# Exploring a nanobody against the molybdopterin synthase sulfur carrier subunit

The target is the molybdopterin synthase sulfur carrier subunit from Mycobacteriaceae: MTQVSDESAGIQVTVRYFAAARAAAGAGSEKVTLRSGATVAELIDGLSVRDVRLATVLSRCSYLRDGIVVRDDAVALSAGDTIDVLPPFAGG

The starting nanobody, numbered sequentially like the target, is: QVQLQESGGGLVQAGGSLRLSCAASGNTSSIEYMGWYRQAPGKEREFVAGIIADILSDADSVKGRFTISRDNAKNTVYLQMNSLKPEDTAVYYCAARLREAFERYWGQGTQVTVSS

All structures, and all gains, losses or ties in binding, come from computation rather than measurement.

## I55->V

With the starting design as the reference, what happens when binder I55, in CDR2, becomes valine?

Result: The replacement is predicted to destabilize the complex greatly. I55 rests against target L34, whereas the variant has no reliable placement. Valine is only one carbon smaller, and the contacts do not explain so large an effect.

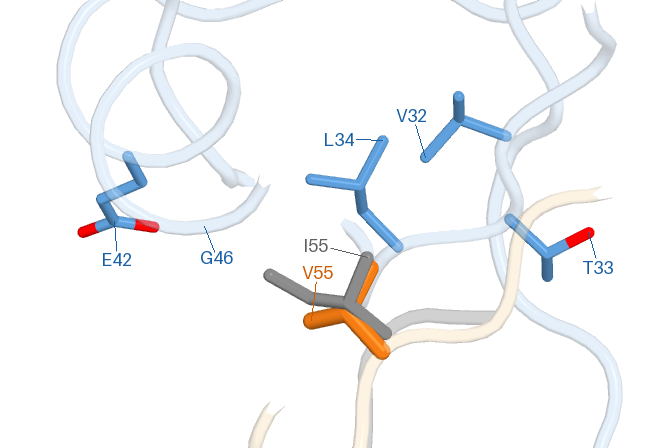
I55->V overlaid on the earlier pose near target T33 and L34, with the old side chain gray, the new orange and target residues blue. Each close-up shows one of several predicted models, with close polar atoms joined by dashes; the text goes by what most predictions agree on, which may be fewer bonds.

## R97->P

How does proline fare at position 97 in the binder's CDR3?

Result: By the model, this variant is far less likely to bind. R97 hydrogen-bonds to the backbone of target S48 and V49 and lies against D51 and V52. Proline cannot donate hydrogen bonds and constrains the loop, which may be why no dependable pose emerges.

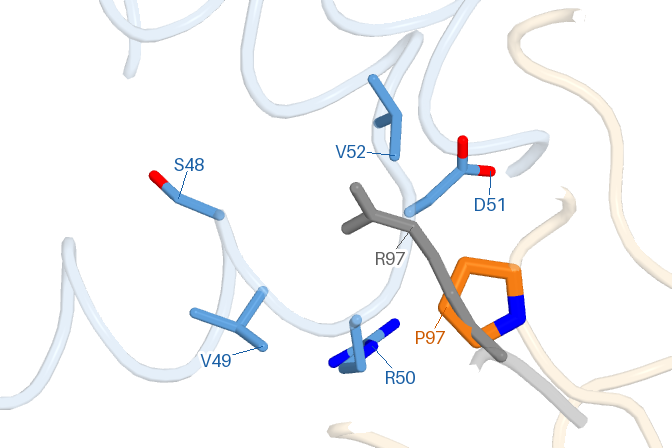
R97->P with target residues S48 through V52.

## Y33->E

What does glutamate do in place of the binder's CDR1 tyrosine?

Result: Strong destabilization of the complex is predicted. Y33 lies against target R50, while the variant cannot be placed with confidence. Glutamate could in principle pair with arginine, so the loss suggests that the ring's broad face matters more than an opposite charge.

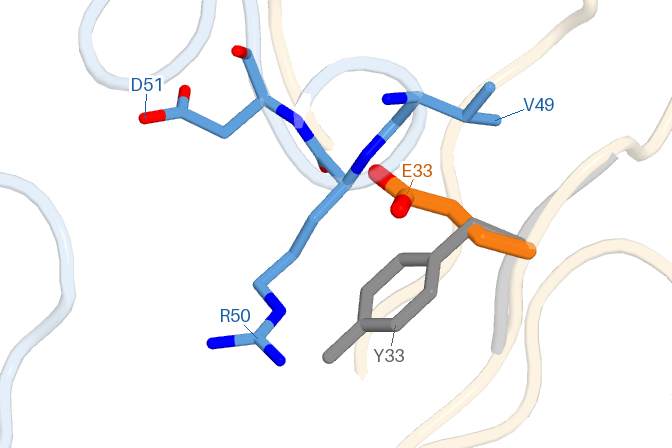
Y33->E overlaid on the earlier pose beside target V49, R50 and D51.

## R104->Y

What follows from tyrosine at position 104 in the binder's CDR3?

Result: The model makes binding much less likely. R104 touches target D51 and forms a salt bridge with it. Tyrosine offers bulk without the positive charge, a plausible reason why the variant's position becomes uncertain.

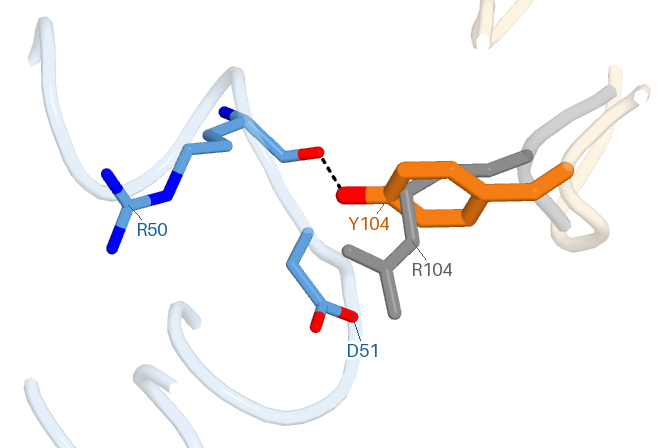
R104->Y beside target R50 and D51.

## R104->G

And if binder R104 becomes glycine?

Result: This is predicted to destabilize the complex severely, leaving no trustworthy pose. Glycine can supply neither the contact nor the salt bridge with target D51. Since large and tiny neutral residues both fare poorly, the charge pair probably matters.

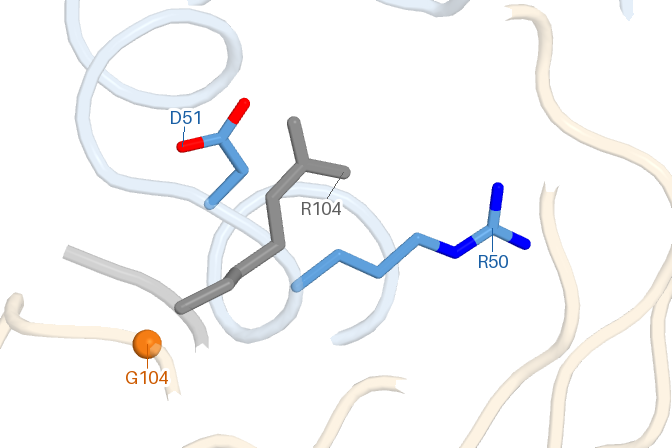
R104->G with target R50 and D51.

## A59->D

How does the complex respond to aspartate at position 59 in the binder's CDR2?

Result: The variant is much less likely to bind, by the model. A59 only grazes target A27, S29 and E30, yet its replacement leaves the binding arrangement unresolved. Aspartate may crowd this spot or be repelled by E30.

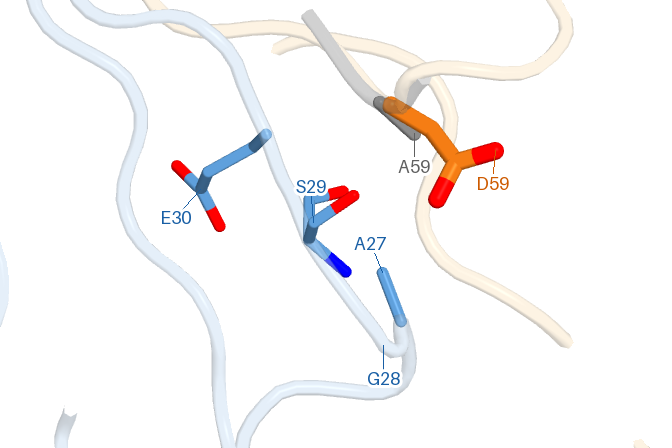
A59->D overlaid on the earlier pose near target A27, S29 and E30.

## Y33->R + I51->Y

What comes of pairing arginine in the binder's CDR1 with tyrosine in CDR2?

Result: Together they are predicted to destabilize the complex sharply. In the reference, Y33 meets target R50 and I51 has no consistent target contact; the variant has no credible pose. Arginine might repel R50, or the new tyrosine might disturb CDR2, but their effects cannot be separated.

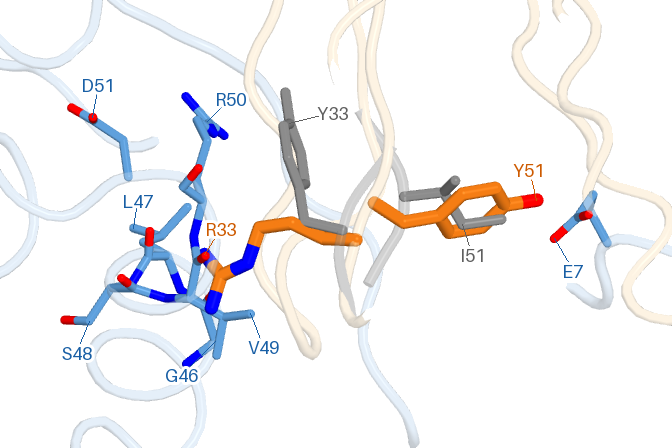
Y33->R + I51->Y overlaid on the earlier pose, with target E7 and G46 through D51.

## Y33->Q

What about neutral glutamine at binder position 33?

Result: Binding becomes far less likely in the model. Tyrosine's contact with target R50 gives way to an uncertain placement. Acidic, basic and neutral replacements all fare badly so far, pointing to the missing aromatic ring as a likely common cause.

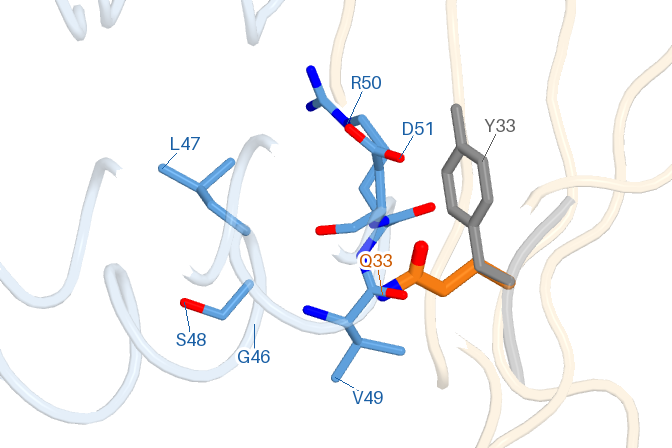
Y33->Q overlaid on the earlier pose beside target G46 through D51.

## E32->R

What is the effect of reversing the charge at position 32 in the binder's CDR1?

Result: The reversal is predicted to destabilize the complex. E32 leans on target V49, and the arginine variant lacks a reliable pose. Contact with an uncharged valine does not explain the preference, and the starting design remains the reference.

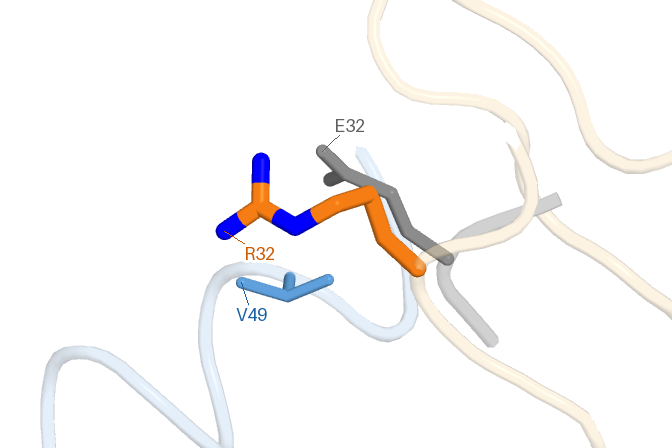
E32->R beside target V49.

## F102->D

What happens when the binder's CDR3 phenylalanine becomes aspartate?

Result: This replacement is predicted to stabilize the complex, and the variant becomes the reference. F102 sits against target V52, which D102 only brushes. Reduced contact does not account for the gain, but it suggests that V52 needs no large hydrophobic partner here.

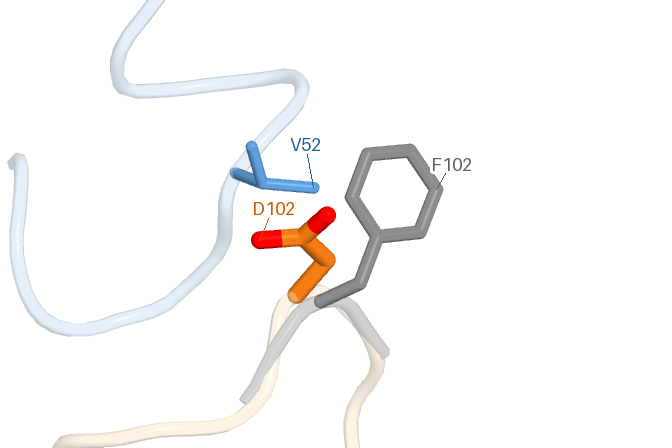
F102->D beside target V52.

## D58->I

How does isoleucine compare with aspartate at position 58 in the binder's CDR2?

Result: By the model, the variant is far more likely to bind, so it takes over as the reference. Both residues make a backbone hydrogen bond with target K31, while binder I52 loses contact with target G46.

Binder L56 and D60 also bond backbone to backbone, with target T33 and S29 respectively, a pattern typical of paired strands. Aspartate is a poor strand former, so isoleucine may help by favoring the extended shape.

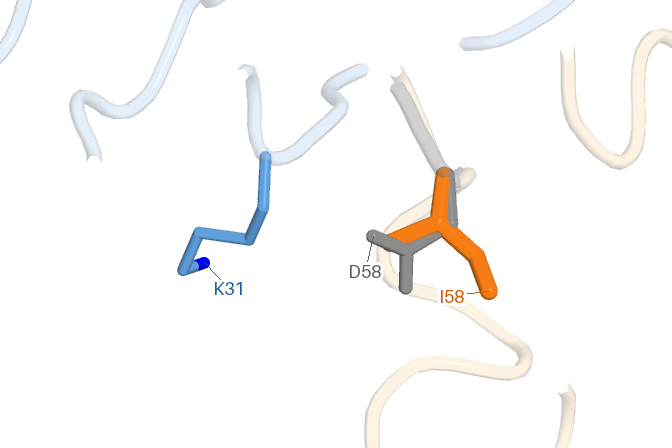
D58->I beside target K31.

## I55->S

In this new background, what does serine do at binder position 55?

Result: Predicted stability is about unchanged, and the reference stays. Where I55 presses against target L34, serine just skims T33 and L34. Binder I52 regains target G46 and binder D60 gains contact with target E30, perhaps compensating. Close hydrophobic contact at 55 appears dispensable in this background.

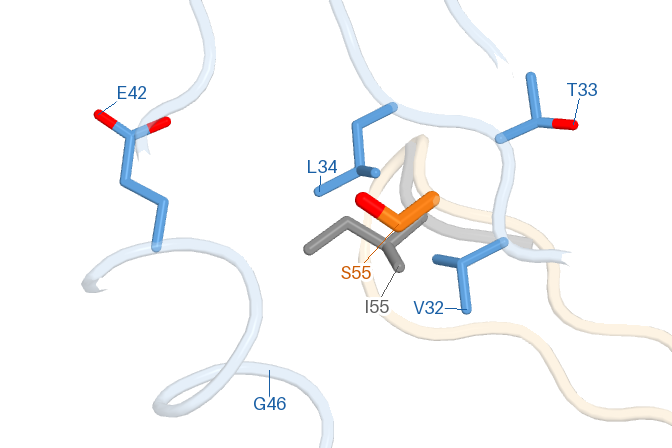
I55->S near target V32, T33 and L34.

## A53->G + E100->G

What do glycines in the binder's CDR2 and CDR3 do together?

Result: The pair is predicted to stabilize the complex, and both are carried into the new reference. Neither position touches the target consistently before or after, although binder I52 picks up contact with target G46. Added flexibility might let the loops settle, but neither replacement can be credited alone.

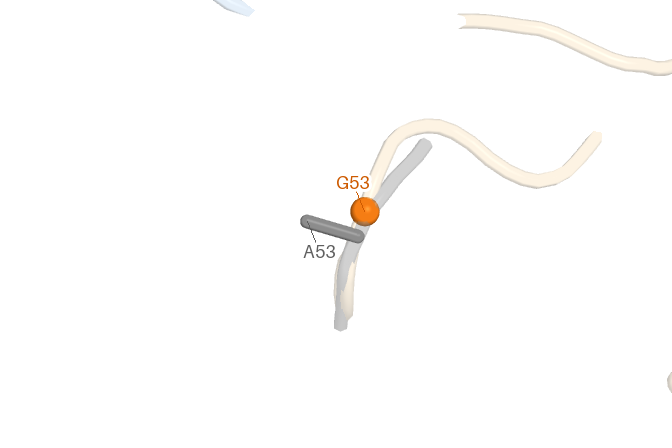
A53->G, with no target residue close enough to be drawn.

## Y33->H + R97->K

How does the binder fare with histidine in CDR1 and lysine in CDR3?

Result: The variant is less likely to bind, by the model, and is set aside. H33 keeps tyrosine's contact with target R50, consistent with a ring suiting that spot. K97 only grazes target V49 and R50, losing arginine's backbone hydrogen bonds to S48 and V49 and its contact with D51 and V52. Lysine's lack of a forked, multi-donor tip is a plausible cause, though histidine may contribute.

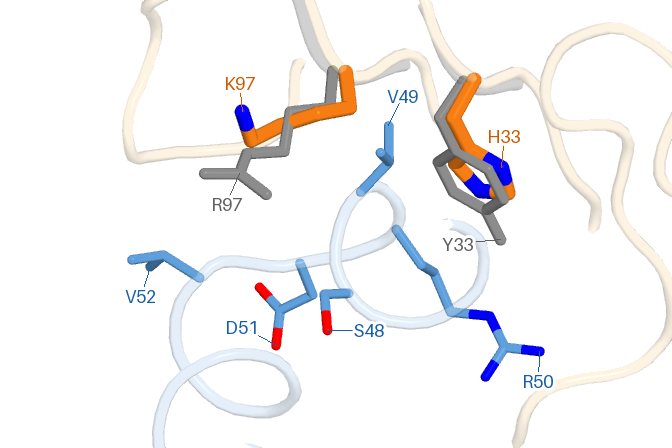
Y33->H + R97->K with target S48 through V52.

## I55->T

What does threonine bring to binder position 55?

Result: The model finds binding about equally likely, so I55 is retained. Threonine preserves the contact with target L34. Binder S57 gains a hydrogen bond to target R50, while binder R97 loses its close fit against target V49. Threonine resembles valine in shape, so size alone is unlikely to explain valine's result in the starting background.

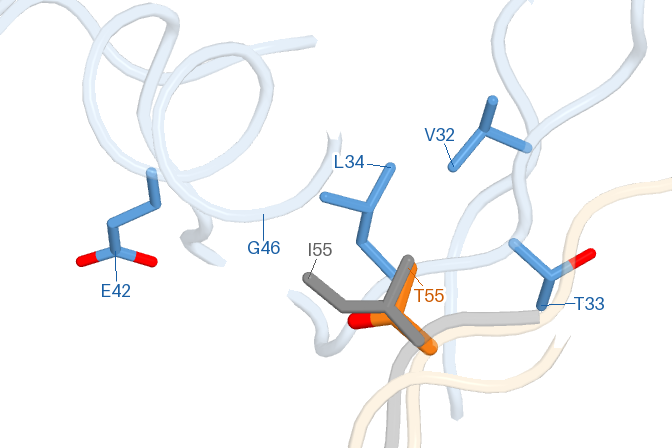
I55->T near target V32, T33 and L34.

## I58->E + A101->V

What follows from glutamate in the binder's CDR2 combined with valine in CDR3?

Result: The pair is predicted to leave stability roughly as it is, and is not adopted. E58 keeps the backbone bond to target K31, and position 101 still has no lasting target contact. Binder D102 gains contact with target V52, but binder D60 loses a hydrogen bond to target S29, and binder R97 loses its bond to target S48 and its fit against V49.

Unless valine masks a cost, position 58 tolerates negative charge. That fits the strand explanation, since glutamate suits strands better than aspartate does.

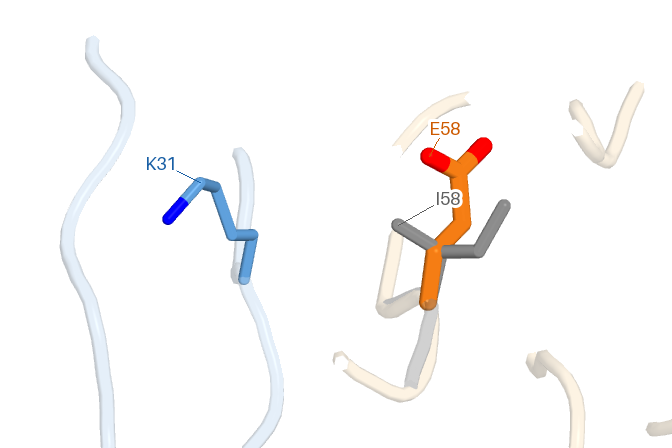
I58->E beside target K31.

## The best design

The best design overall carries A53->G + D58->I + E100->G + F102->D. It has a confidently modelled interface and is predicted to be far more likely to bind than the starting nanobody.

Its sequence is: QVQLQESGGGLVQAGGSLRLSCAASGNTSSIEYMGWYRQAPGKEREFVAGIIGDILSIADSVKGRFTISRDNAKNTVYLQMNSLKPEDTAVYYCAARLRGADERYWGQGTQVTVSS

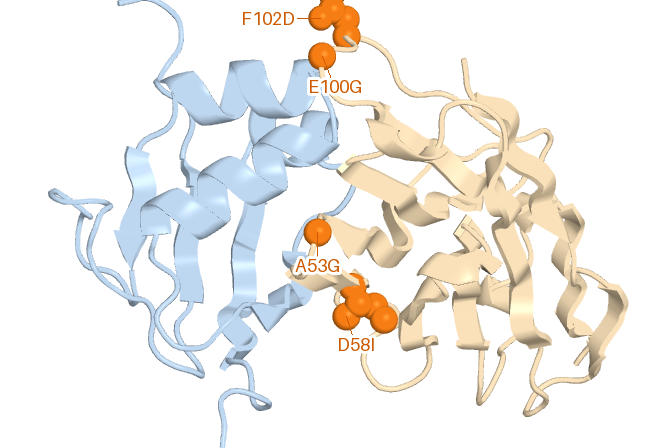
The whole final complex, with the target pale blue, the binder pale orange and side chains that differ from the start as orange spheres.

## What the predictions favor

Along the target strand, the predictions favor backbone pairing of binder L56, I58 and D60 with target T33, K31 and S29. Position 58 seems to want a strand-compatible residue, not necessarily a hydrophobic one. Binder D60 adds a salt bridge to target K31, S57 hydrogen-bonds to target E30, and F47 covers target G26, A27, E30 and R50, though these residues are never varied.

Around target S48 through V52, the predictions favor an aromatic ring at binder 33 against R50, arginine at 97 to reach the backbone of S48 and V49, and arginine at 104 to pair with D51. Away from these anchors, they prefer aspartate to phenylalanine at binder 102, and favor glycines at 53 and 100 as a pair. Position 55 accepts isoleucine, serine or threonine in the later designs.

The predictions argue against aspartate at binder 58 or 59, arginine at 32, valine at 55 in the starting background, and giving up the ring at 33 or the arginines at 97 and 104.